Designing a minibinder for a Bacteroidota plasmid stabilization protein

Target, a plasmid stabilization protein from Bacteroidota: MGYKLITTPETEKDIDQAVKWYVNTHKQTAKRFIAELRDVQKYIYKNPKKIAVKYNNIHVAFLKKFPYGIHYTFNDNMITIVALFHTSENPQKWNKR

Starting binder: MEFSENDYLSIVLRYQFYYWNVKLNADGGEDTPEAEKIVKRRFEKSVKKLAKASGRDPAEVMKELFKLFRKFRKII

Modelled complex:
């Protein structure tokens, strides 16, 4: 029996916006972005407790090659991805939640 | 309004991401017809939204996506 992973509608919009931006900038970059999103989500699924809480019981997993973090909660064997935020912006914006 | 190759590519990449989310849940649980339905529904929703935004028939948008998929078969 494994974890359940869901993605909020707000996160879906975040992903859609980022993908559209990279596709319109450089197609190879967009492919690499999606591949790394997959790799980080896979890591989160297998190791949801290993990434420390950053704020409001929310964990943040950063992409290695892209300036984004995946924000998620983990409760009762359920992983809820709640945001994909660009990390080059002011970190205080997501800490004011 | 005309859709660019980039518009279709962004749908392709998002569809692969959503399919992968369903697969992750299946790997930790049972692989079910319900999970496949969810993935199909989400993909169809994305196609319908794109078609509606352009005033185009969803079946025609799907055909164009399929042509672009053949062009980008090596992607991922």
């Amino acid at each position: 029996m494994g974890y359940k992973l869901i993605t909020t509608p707000e996160t879906e919009k975040d992903i859609d916006q980022a993908v559209k931006w990279y596709v319109n900038t450089h197609k190879q970059t967009a492919k690499r972005f999606i591949a790394e999103l997959r790799d980080v989500q896979k890591y989160i699924y297998k190791n949801p407790k290993k990434i420390a809480v950053k704020y409001n019981n929310i964990h943040v997993a950063f992409l290695k090659k892209f300036p984004y973090g995946i924000h998620y909660t983990f409760n009762d064997n359920m992983i809820t991805i709640v945001a994909l935020f660009h990390t080059s912006e002011n970190p205080q914006k997501w800490n004011k939640r | 309004m005309e859709f660019s190759e980039n518009d279709y590519l962004s749908i392709v990449l998002r569809y692969q991401f959503y399919y992968w989310n369903v697969k992750l849940n299946a790997d930790g649980g049972e692989d079910t017809p319900e999970a496949e339905k969810i993935v199909k529904r989400r993909f169809e929703k994305s196609v319908k939204k794109l078609a509606k935004a352009s005033g185009r028939d969803p079946a025609e948008v799907m055909k164009e996506l399929f042509k672009l998929f053949r062009k980008f078969r090596k992607i991922i």

Every structure and every verdict on binding here comes from computation, not measurement.

1. In the starting binder, R14 forms a salt bridge with target D16, I75 rests against target K31, and E30 has no lasting partner. Is there a predicted binding penalty from R14S+E30Q+I75D? Prediction: None; it brings a large bonus, and this mutant becomes the current lead. S14 hydrogen-bonds to target D16, while Q30 and D75 make no lasting contact. Binder F17 gains target T7 and a backbone hydrogen bond to target Q41. Removing the long arginine may let helix 1 settle better, though no substitution is tested alone.

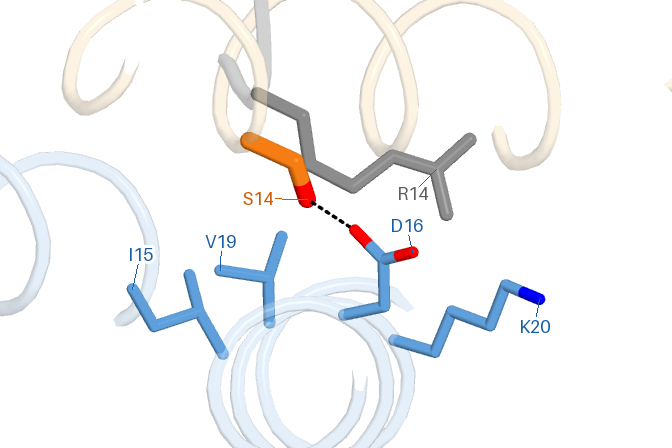
R14S near target I15, D16, V19 and K20, with the old side chain gray, the new one orange and target residues blue. In every panel, a dashed line is a polar contact in that particular model; the text goes by what most predictions agree on, which may be fewer bonds.

2. Binder E5 pairs with target K27, F17 lies against target T7, I15, L37 and Q41, and the terminal I76 meets target I34, A35 and R38. If we make E5D+F17L+I76E, do we lose predicted affinity? Prediction: Yes, it falls sharply. The shorter D5 hardly reaches K27, L17 exchanges T7 and Q41 for I34 and R38, and E76 gives up its nonpolar contacts for a salt bridge to R38. That bridge probably cannot repay the lost packing.

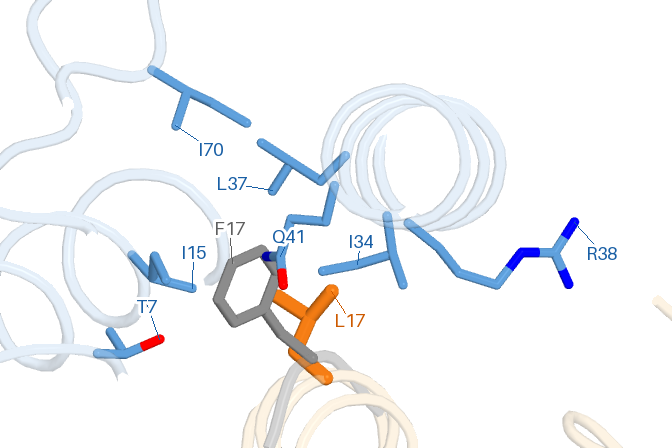
F17L among target T7, I15, I34, L37, R38, Q41 and I70.

3. Binder S10 only grazes target V19, K20 and V23, and F72, in helix 3, leans on target K31. Is S10V+F72D predicted to bind more tightly or more loosely than the current lead? Prediction: More loosely. V10 now presses against K20 and V23, and D72 forms a salt bridge with K31. Both look like gains, but valine may crowd the helices, or K31 may prefer nonpolar cover along its stem.

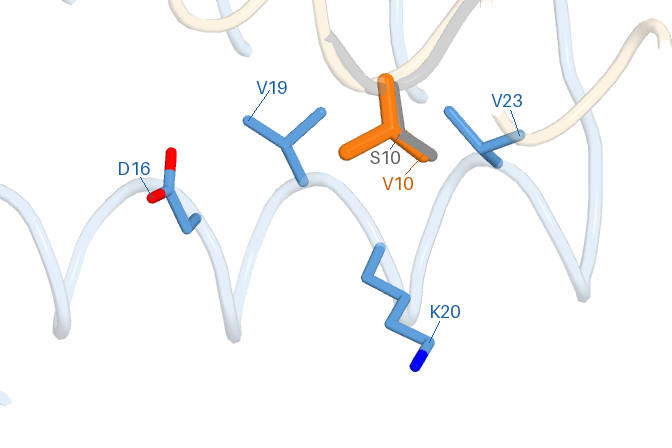
S10V beside target D16, V19, K20 and V23.

4. On helix 1, binder N6 touches target V23 and hydrogen-bonds to target N24 and K27, while L24 meets target L5, Q41 and Y45. Any predicted penalty from N6W+L24F? Prediction: Yes, a large one. W6 covers V23 and K27 but loses the hydrogen bonds. F24 picks up target K42 but loses L5 and a backbone hydrogen bond to Y45. The rings seem a poor exchange for the closer fit of smaller residues.

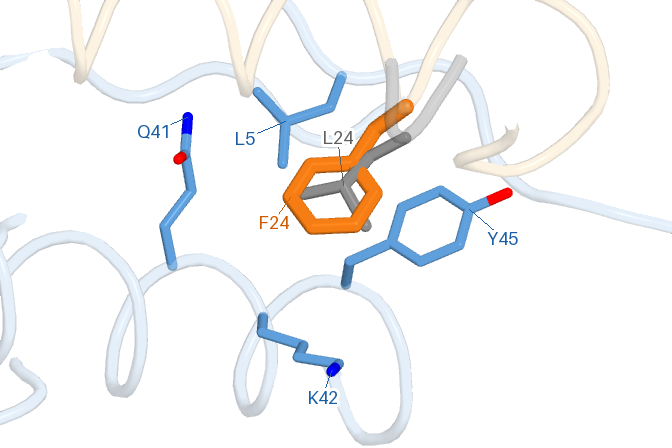
L24F with target L5, Q41, K42 and Y45.

5. Binder P33 and I38 sit in helix 2, with no persistent target contact. Does P33T+I38E cost predicted affinity? Prediction: No, we gain affinity, and this becomes the current lead. Neither new residue engages the target. Elsewhere, binder N21 gains a hydrogen bond to target Q41, Y18 reaches target I15, and F17 gains target R38 while losing T7 and its hydrogen bond to Q41. The effect is presumably indirect, and the contacts do not explain it.

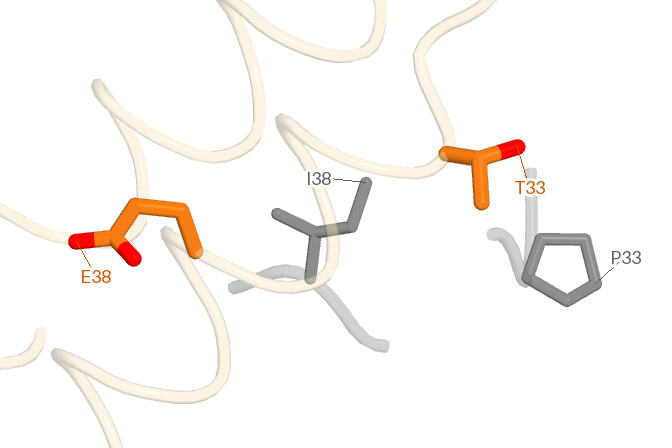
P33T+I38E, with the old binder laid onto the new pose and no target residue near enough to draw.

6. In helix 3, binder F72 lies against target K31, and D75 has no lasting partner. Should F72M+D75E bind more tightly or more loosely in the model? Prediction: More tightly, so both substitutions are carried forward. M72 keeps the contact with K31, and the longer E75 reaches that lysine to form a salt bridge. Lysine has a nonpolar stem and a charged tip, and this pair plausibly serves both.

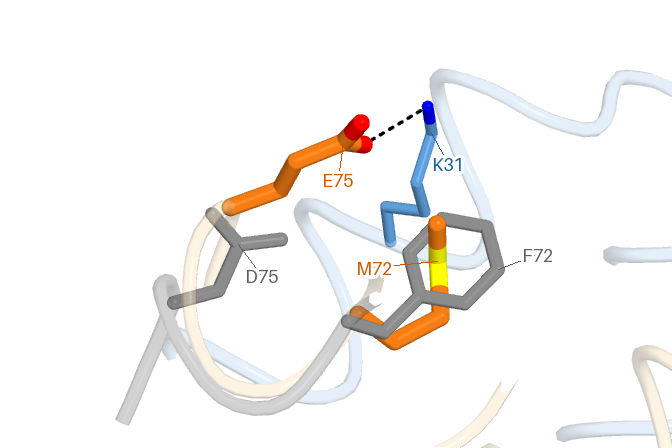
F72M+D75E around target K31.

7. Binder Y18 hydrogen-bonds to target D16 and the backbone of target E12, and W20 lies along target R38. Does Y18R+W20S carry a predicted penalty? Prediction: Yes, a penalty. R18 forms salt bridges with E12 and D16, and S20 hydrogen-bonds to R38, but binder I76 loses its hold on target A35 and R38. Arginine suits the acidic patch, so losing tryptophan's broad face is the likelier cause.

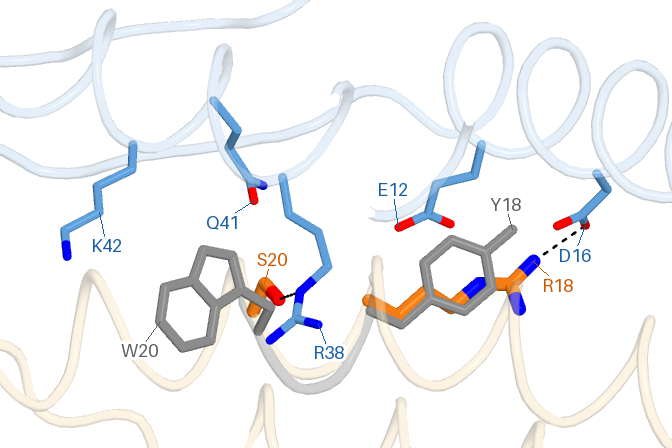
Y18R+W20S with target E12, D16, R38, Q41 and K42.

8. Binder N6 hydrogen-bonds to target N24 and K27, F17 nestles against target I15, L37 and Q41, and N25 hydrogen-bonds to the backbone of target L5. If we make N6F+F17Y+N25D, does predicted affinity drop? Prediction: Yes, steeply. The mutant cannot be placed reliably on the target, so its contacts are unknown. Neither phenylalanine nor aspartate can donate hydrogen bonds as asparagine's side chain does, and tyrosine brings a hydroxyl to a largely nonpolar site. Any of these could contribute.

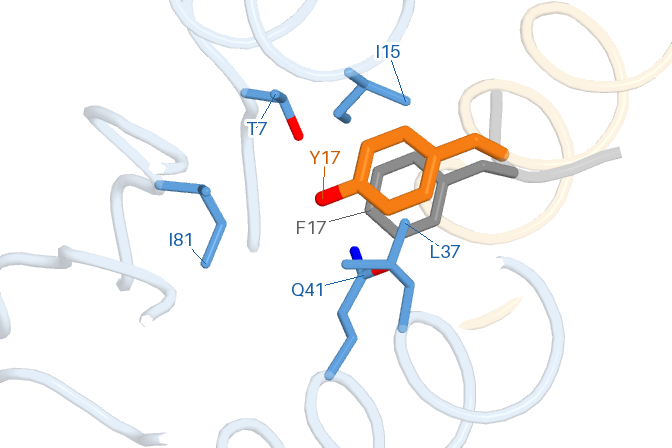
F17Y with target T7, I15, L37, Q41 and I81.

9. Binder L13 fits against target V19 and A30, and E75 pairs with target K31. Is L13F+E75W expected to bind more tightly or more loosely than the current lead? Prediction: More loosely. F13 spreads onto target V23, K31 and I34 as well. W75 lies against K31 without a salt bridge, and binder M72 loses that lysine. The added rings may disrupt the arrangement around K31.

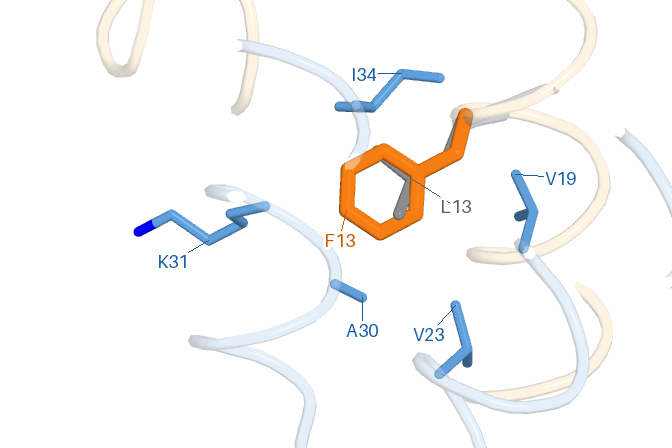
L13F among target V19, V23, A30, K31 and I34.

10. Binder L9 touches target V23 and K27, N25 holds the backbone of target L5, and E75 pairs with target K31. Any predicted penalty from L9Y+N25Q+E75S? Prediction: Yes, a heavy one. Q25 keeps the hydrogen bond and adds target K4 and Y45, while Y9 extends to K31. However, S75 loses its partner, and binder M72 again leaves K31. Together with mutant 9, this suggests that helix 3's grip on the lysine matters.

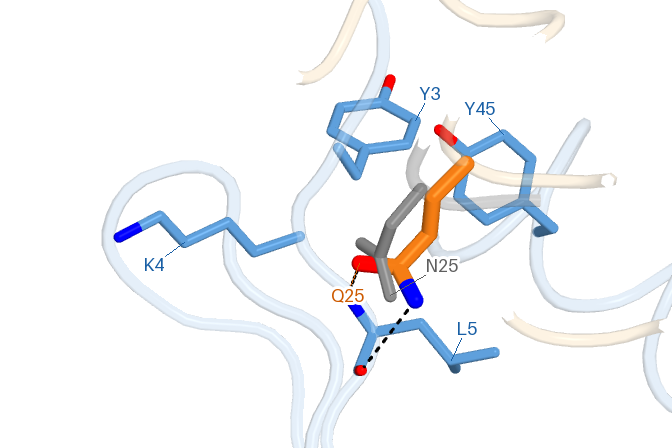
N25Q beside target Y3, K4, L5 and Y45.

11. Binder N6 meets target V23, N24 and K27, L13 covers target V19 and A30, and W20 lies along target R38. Do we lose predicted affinity with N6D+L13N+W20L? Prediction: Yes, a great deal. L20 touches target R38, Q41 and K42, but D6 only brushes target K20, and N13 scarcely meets target I15, D16 and V19. Binder E5 also loses its salt bridge to K27. The start of helix 1 appears to slip, perhaps because polar N13 cannot anchor it on a nonpolar surface.

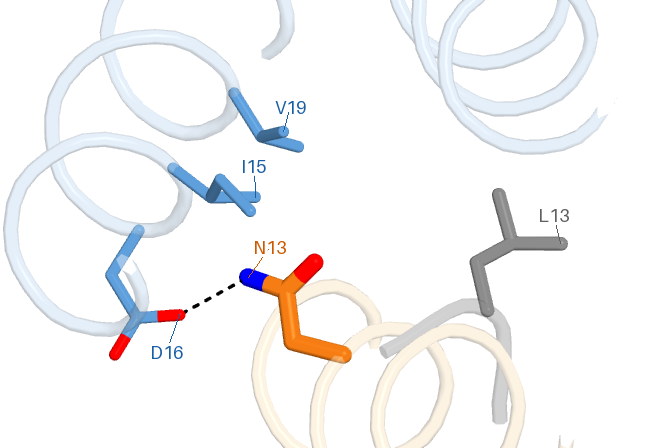
L13N near target I15, D16 and V19, with the old binder laid onto the new pose.

12. Binder Q30, in a loop, now touches target K4, while I76 meets target I34 and A35 and hydrogen-bonds through its backbone to target R38. Does Q30E+I76K tighten or loosen predicted binding? Prediction: It loosens it. E30 gains a salt bridge with K4, but K76 loses the nonpolar contacts and puts a positive charge near R38. Binder E75's bridge to target K31 also disappears. Repulsion may be pushing the binder's tail away.

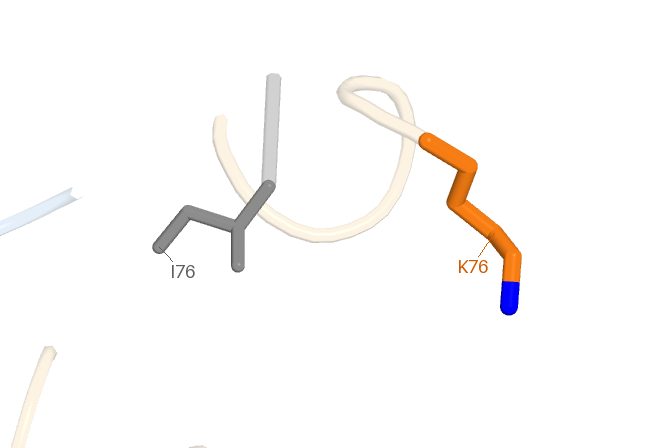
I76K, with the old binder laid onto the new pose and no target residue within drawing range.

13. Binder S10 skims target V19, K20 and V23, N25 holds the backbone of target L5, and the loop residue G29 just reaches target M1. Is there a predicted penalty from S10W+N25W+G29F? Prediction: Yes, a severe one. No trustworthy bound arrangement emerges. Large rings may simply not fit where these small residues sit, and replacing glycine could also strain the loop.

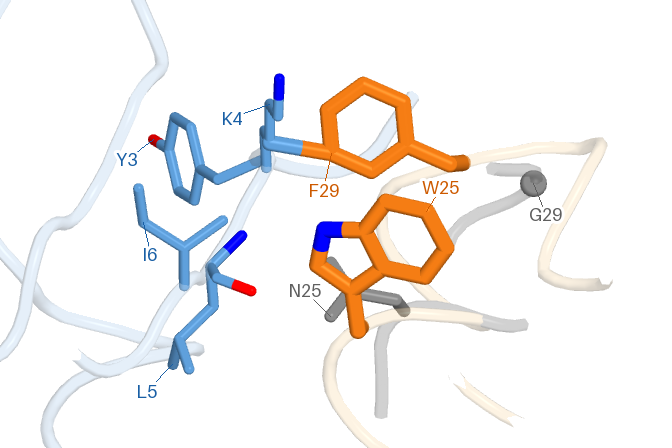
N25W+G29F near target Y3, K4, L5 and I6.

14. Binder S10 lies lightly against target V19, K20 and V23, and M72 rests on target K31. If we make S10A+M72E, do we lose predicted affinity? Prediction: Yes, affinity falls. A10 contacts V23, and E72 forms a salt bridge with K31. Alanine is unlikely to crowd anything, so the acid at 72 is the stronger suspect, as it could be in mutant 3. Both mutants also remove S10, however, so the two effects cannot be separated.

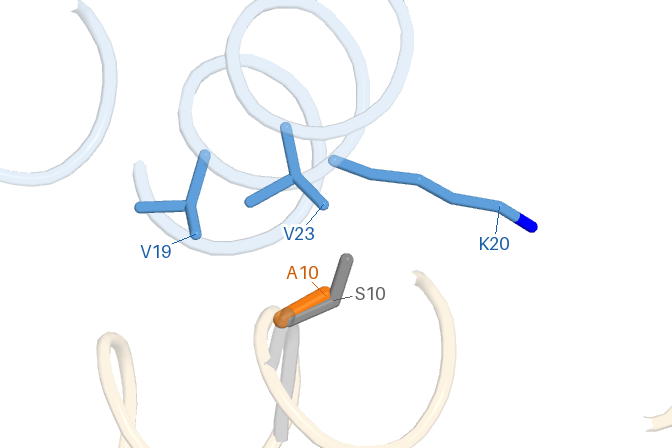
S10A beside target V19, K20 and V23.

15. Binder L13 touches target V19 and A30, F17 meets target I15, L37 and Q41, and G28 makes a backbone hydrogen bond with target G2. Is L13I+F17W+G28A predicted to bind more tightly or more loosely? Prediction: Neither; it binds about as well, and the current lead stays. I13 adds target I34, while W17 hydrogen-bonds to target T7 and reaches target I70 and I81. A28 touches G2 without the hydrogen bond. The pocket for residue 17 seems to accept a larger ring, though gains and losses may be cancelling.

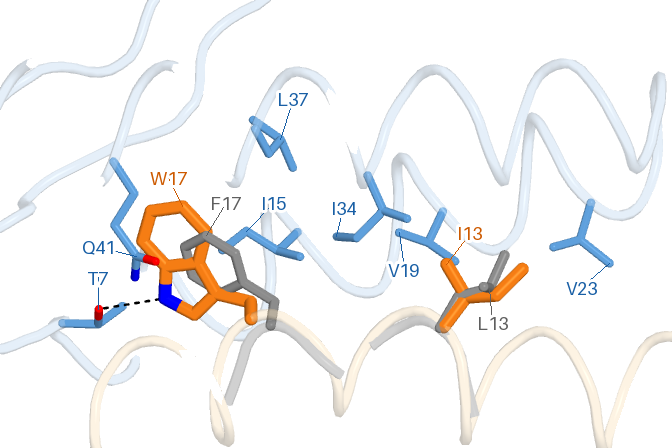
F17W+L13I among target T7, I15, V19, V23, I34, L37 and Q41.

16. Binder Y18 hydrogen-bonds to target E12 and D16, N21 touches target L5 and hydrogen-bonds to target T7 and Q41, and I76 meets target I34, A35 and R38. Any predicted penalty from Y18R+N21K+I76L? Prediction: None; it is a bonus, and this becomes the current lead. R18 forms salt bridges with E12 and D16. K21 lets go of Q41 but keeps T7 and stretches along target L5 and I6. L76 covers target K31 and I34 and retains the backbone bond to R38. Matching the acidic patch while keeping the tail nonpolar probably helps. Because Y18R also appears in mutant 7, suspicion there falls further on W20S.

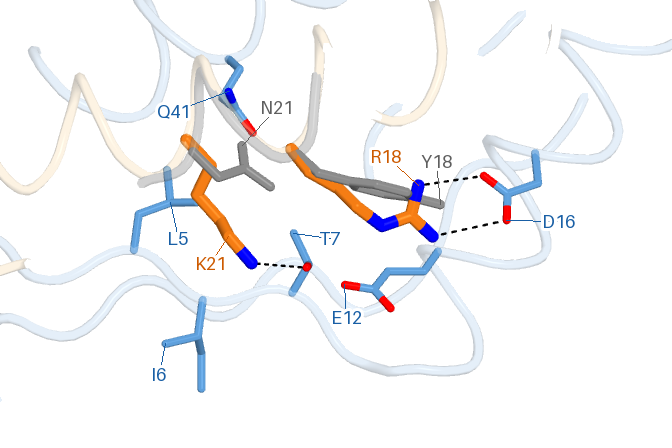
N21K+Y18R with target L5, I6, T7, E12, D16 and Q41.

17. Binder L13 sits against target V19 and A30, and F17 against target I15, I34, L37, R38 and Q41. Does L13Y+F17R lose predicted affinity? Prediction: Yes, by a wide margin. The modelled complex is too uncertain to show contacts. Putting a hydroxyl and a positive charge into the nonpolar centre of the interface is the likely cause.

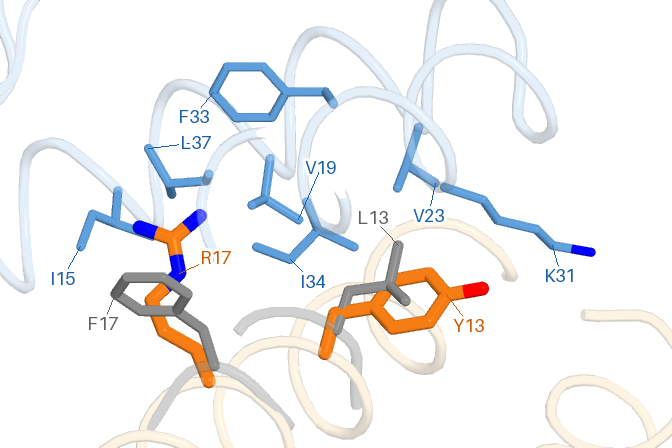
F17R+L13Y near target I15, V19, V23, K31, F33, I34 and L37, with the mutant laid onto the earlier design's pose.

The best design is mutant 16, which has a confidently modelled interface and is predicted to bind far better than the starting binder. It carries R14S+Y18R+N21K+E30Q+P33T+I38E+F72M+I75E+I76L.

Final binder: MEFSENDYLSIVLSYQFRYWKVKLNADGGQDTTEAEKEVKRRFEKSVKKLAKASGRDPAEVMKELFKLFRKMRKEL

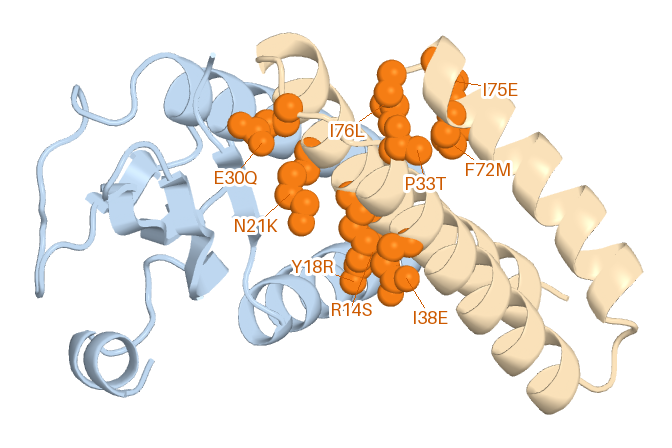
The whole final complex, with the target pale blue, the binder pale orange and side chains that differ from the start as orange spheres.

For this target, the predictions favor a binder helix with a nonpolar centre: leucine or isoleucine at 13 against target V19 and A30, and phenylalanine or tryptophan at 17 against target I15 and L37. Binder L9, W20 and L24 extend that surface over target V23, R38 and Y45. Around it they favor well-matched polar groups: binder E5 and N6 toward target K27 and N24, a small S14 and a positive R18 toward the acidic E12 and D16, and K21 and N25 along the target strand around L5. At the binder's tail, they favor nonpolar residues at 72 and 76, with glutamate at 75 to meet the charge of target K31.

Since substitutions always come in groups, the cautions are inferences too. The predictions disfavor polar side chains at binder 13 and 17, charges at 72 and 76, bulky rings at 6 and 10, and replacing W20 or E75. A new salt bridge or a wider contact surface does not by itself improve predicted binding, especially when existing packing or hydrogen bonds are given up for it.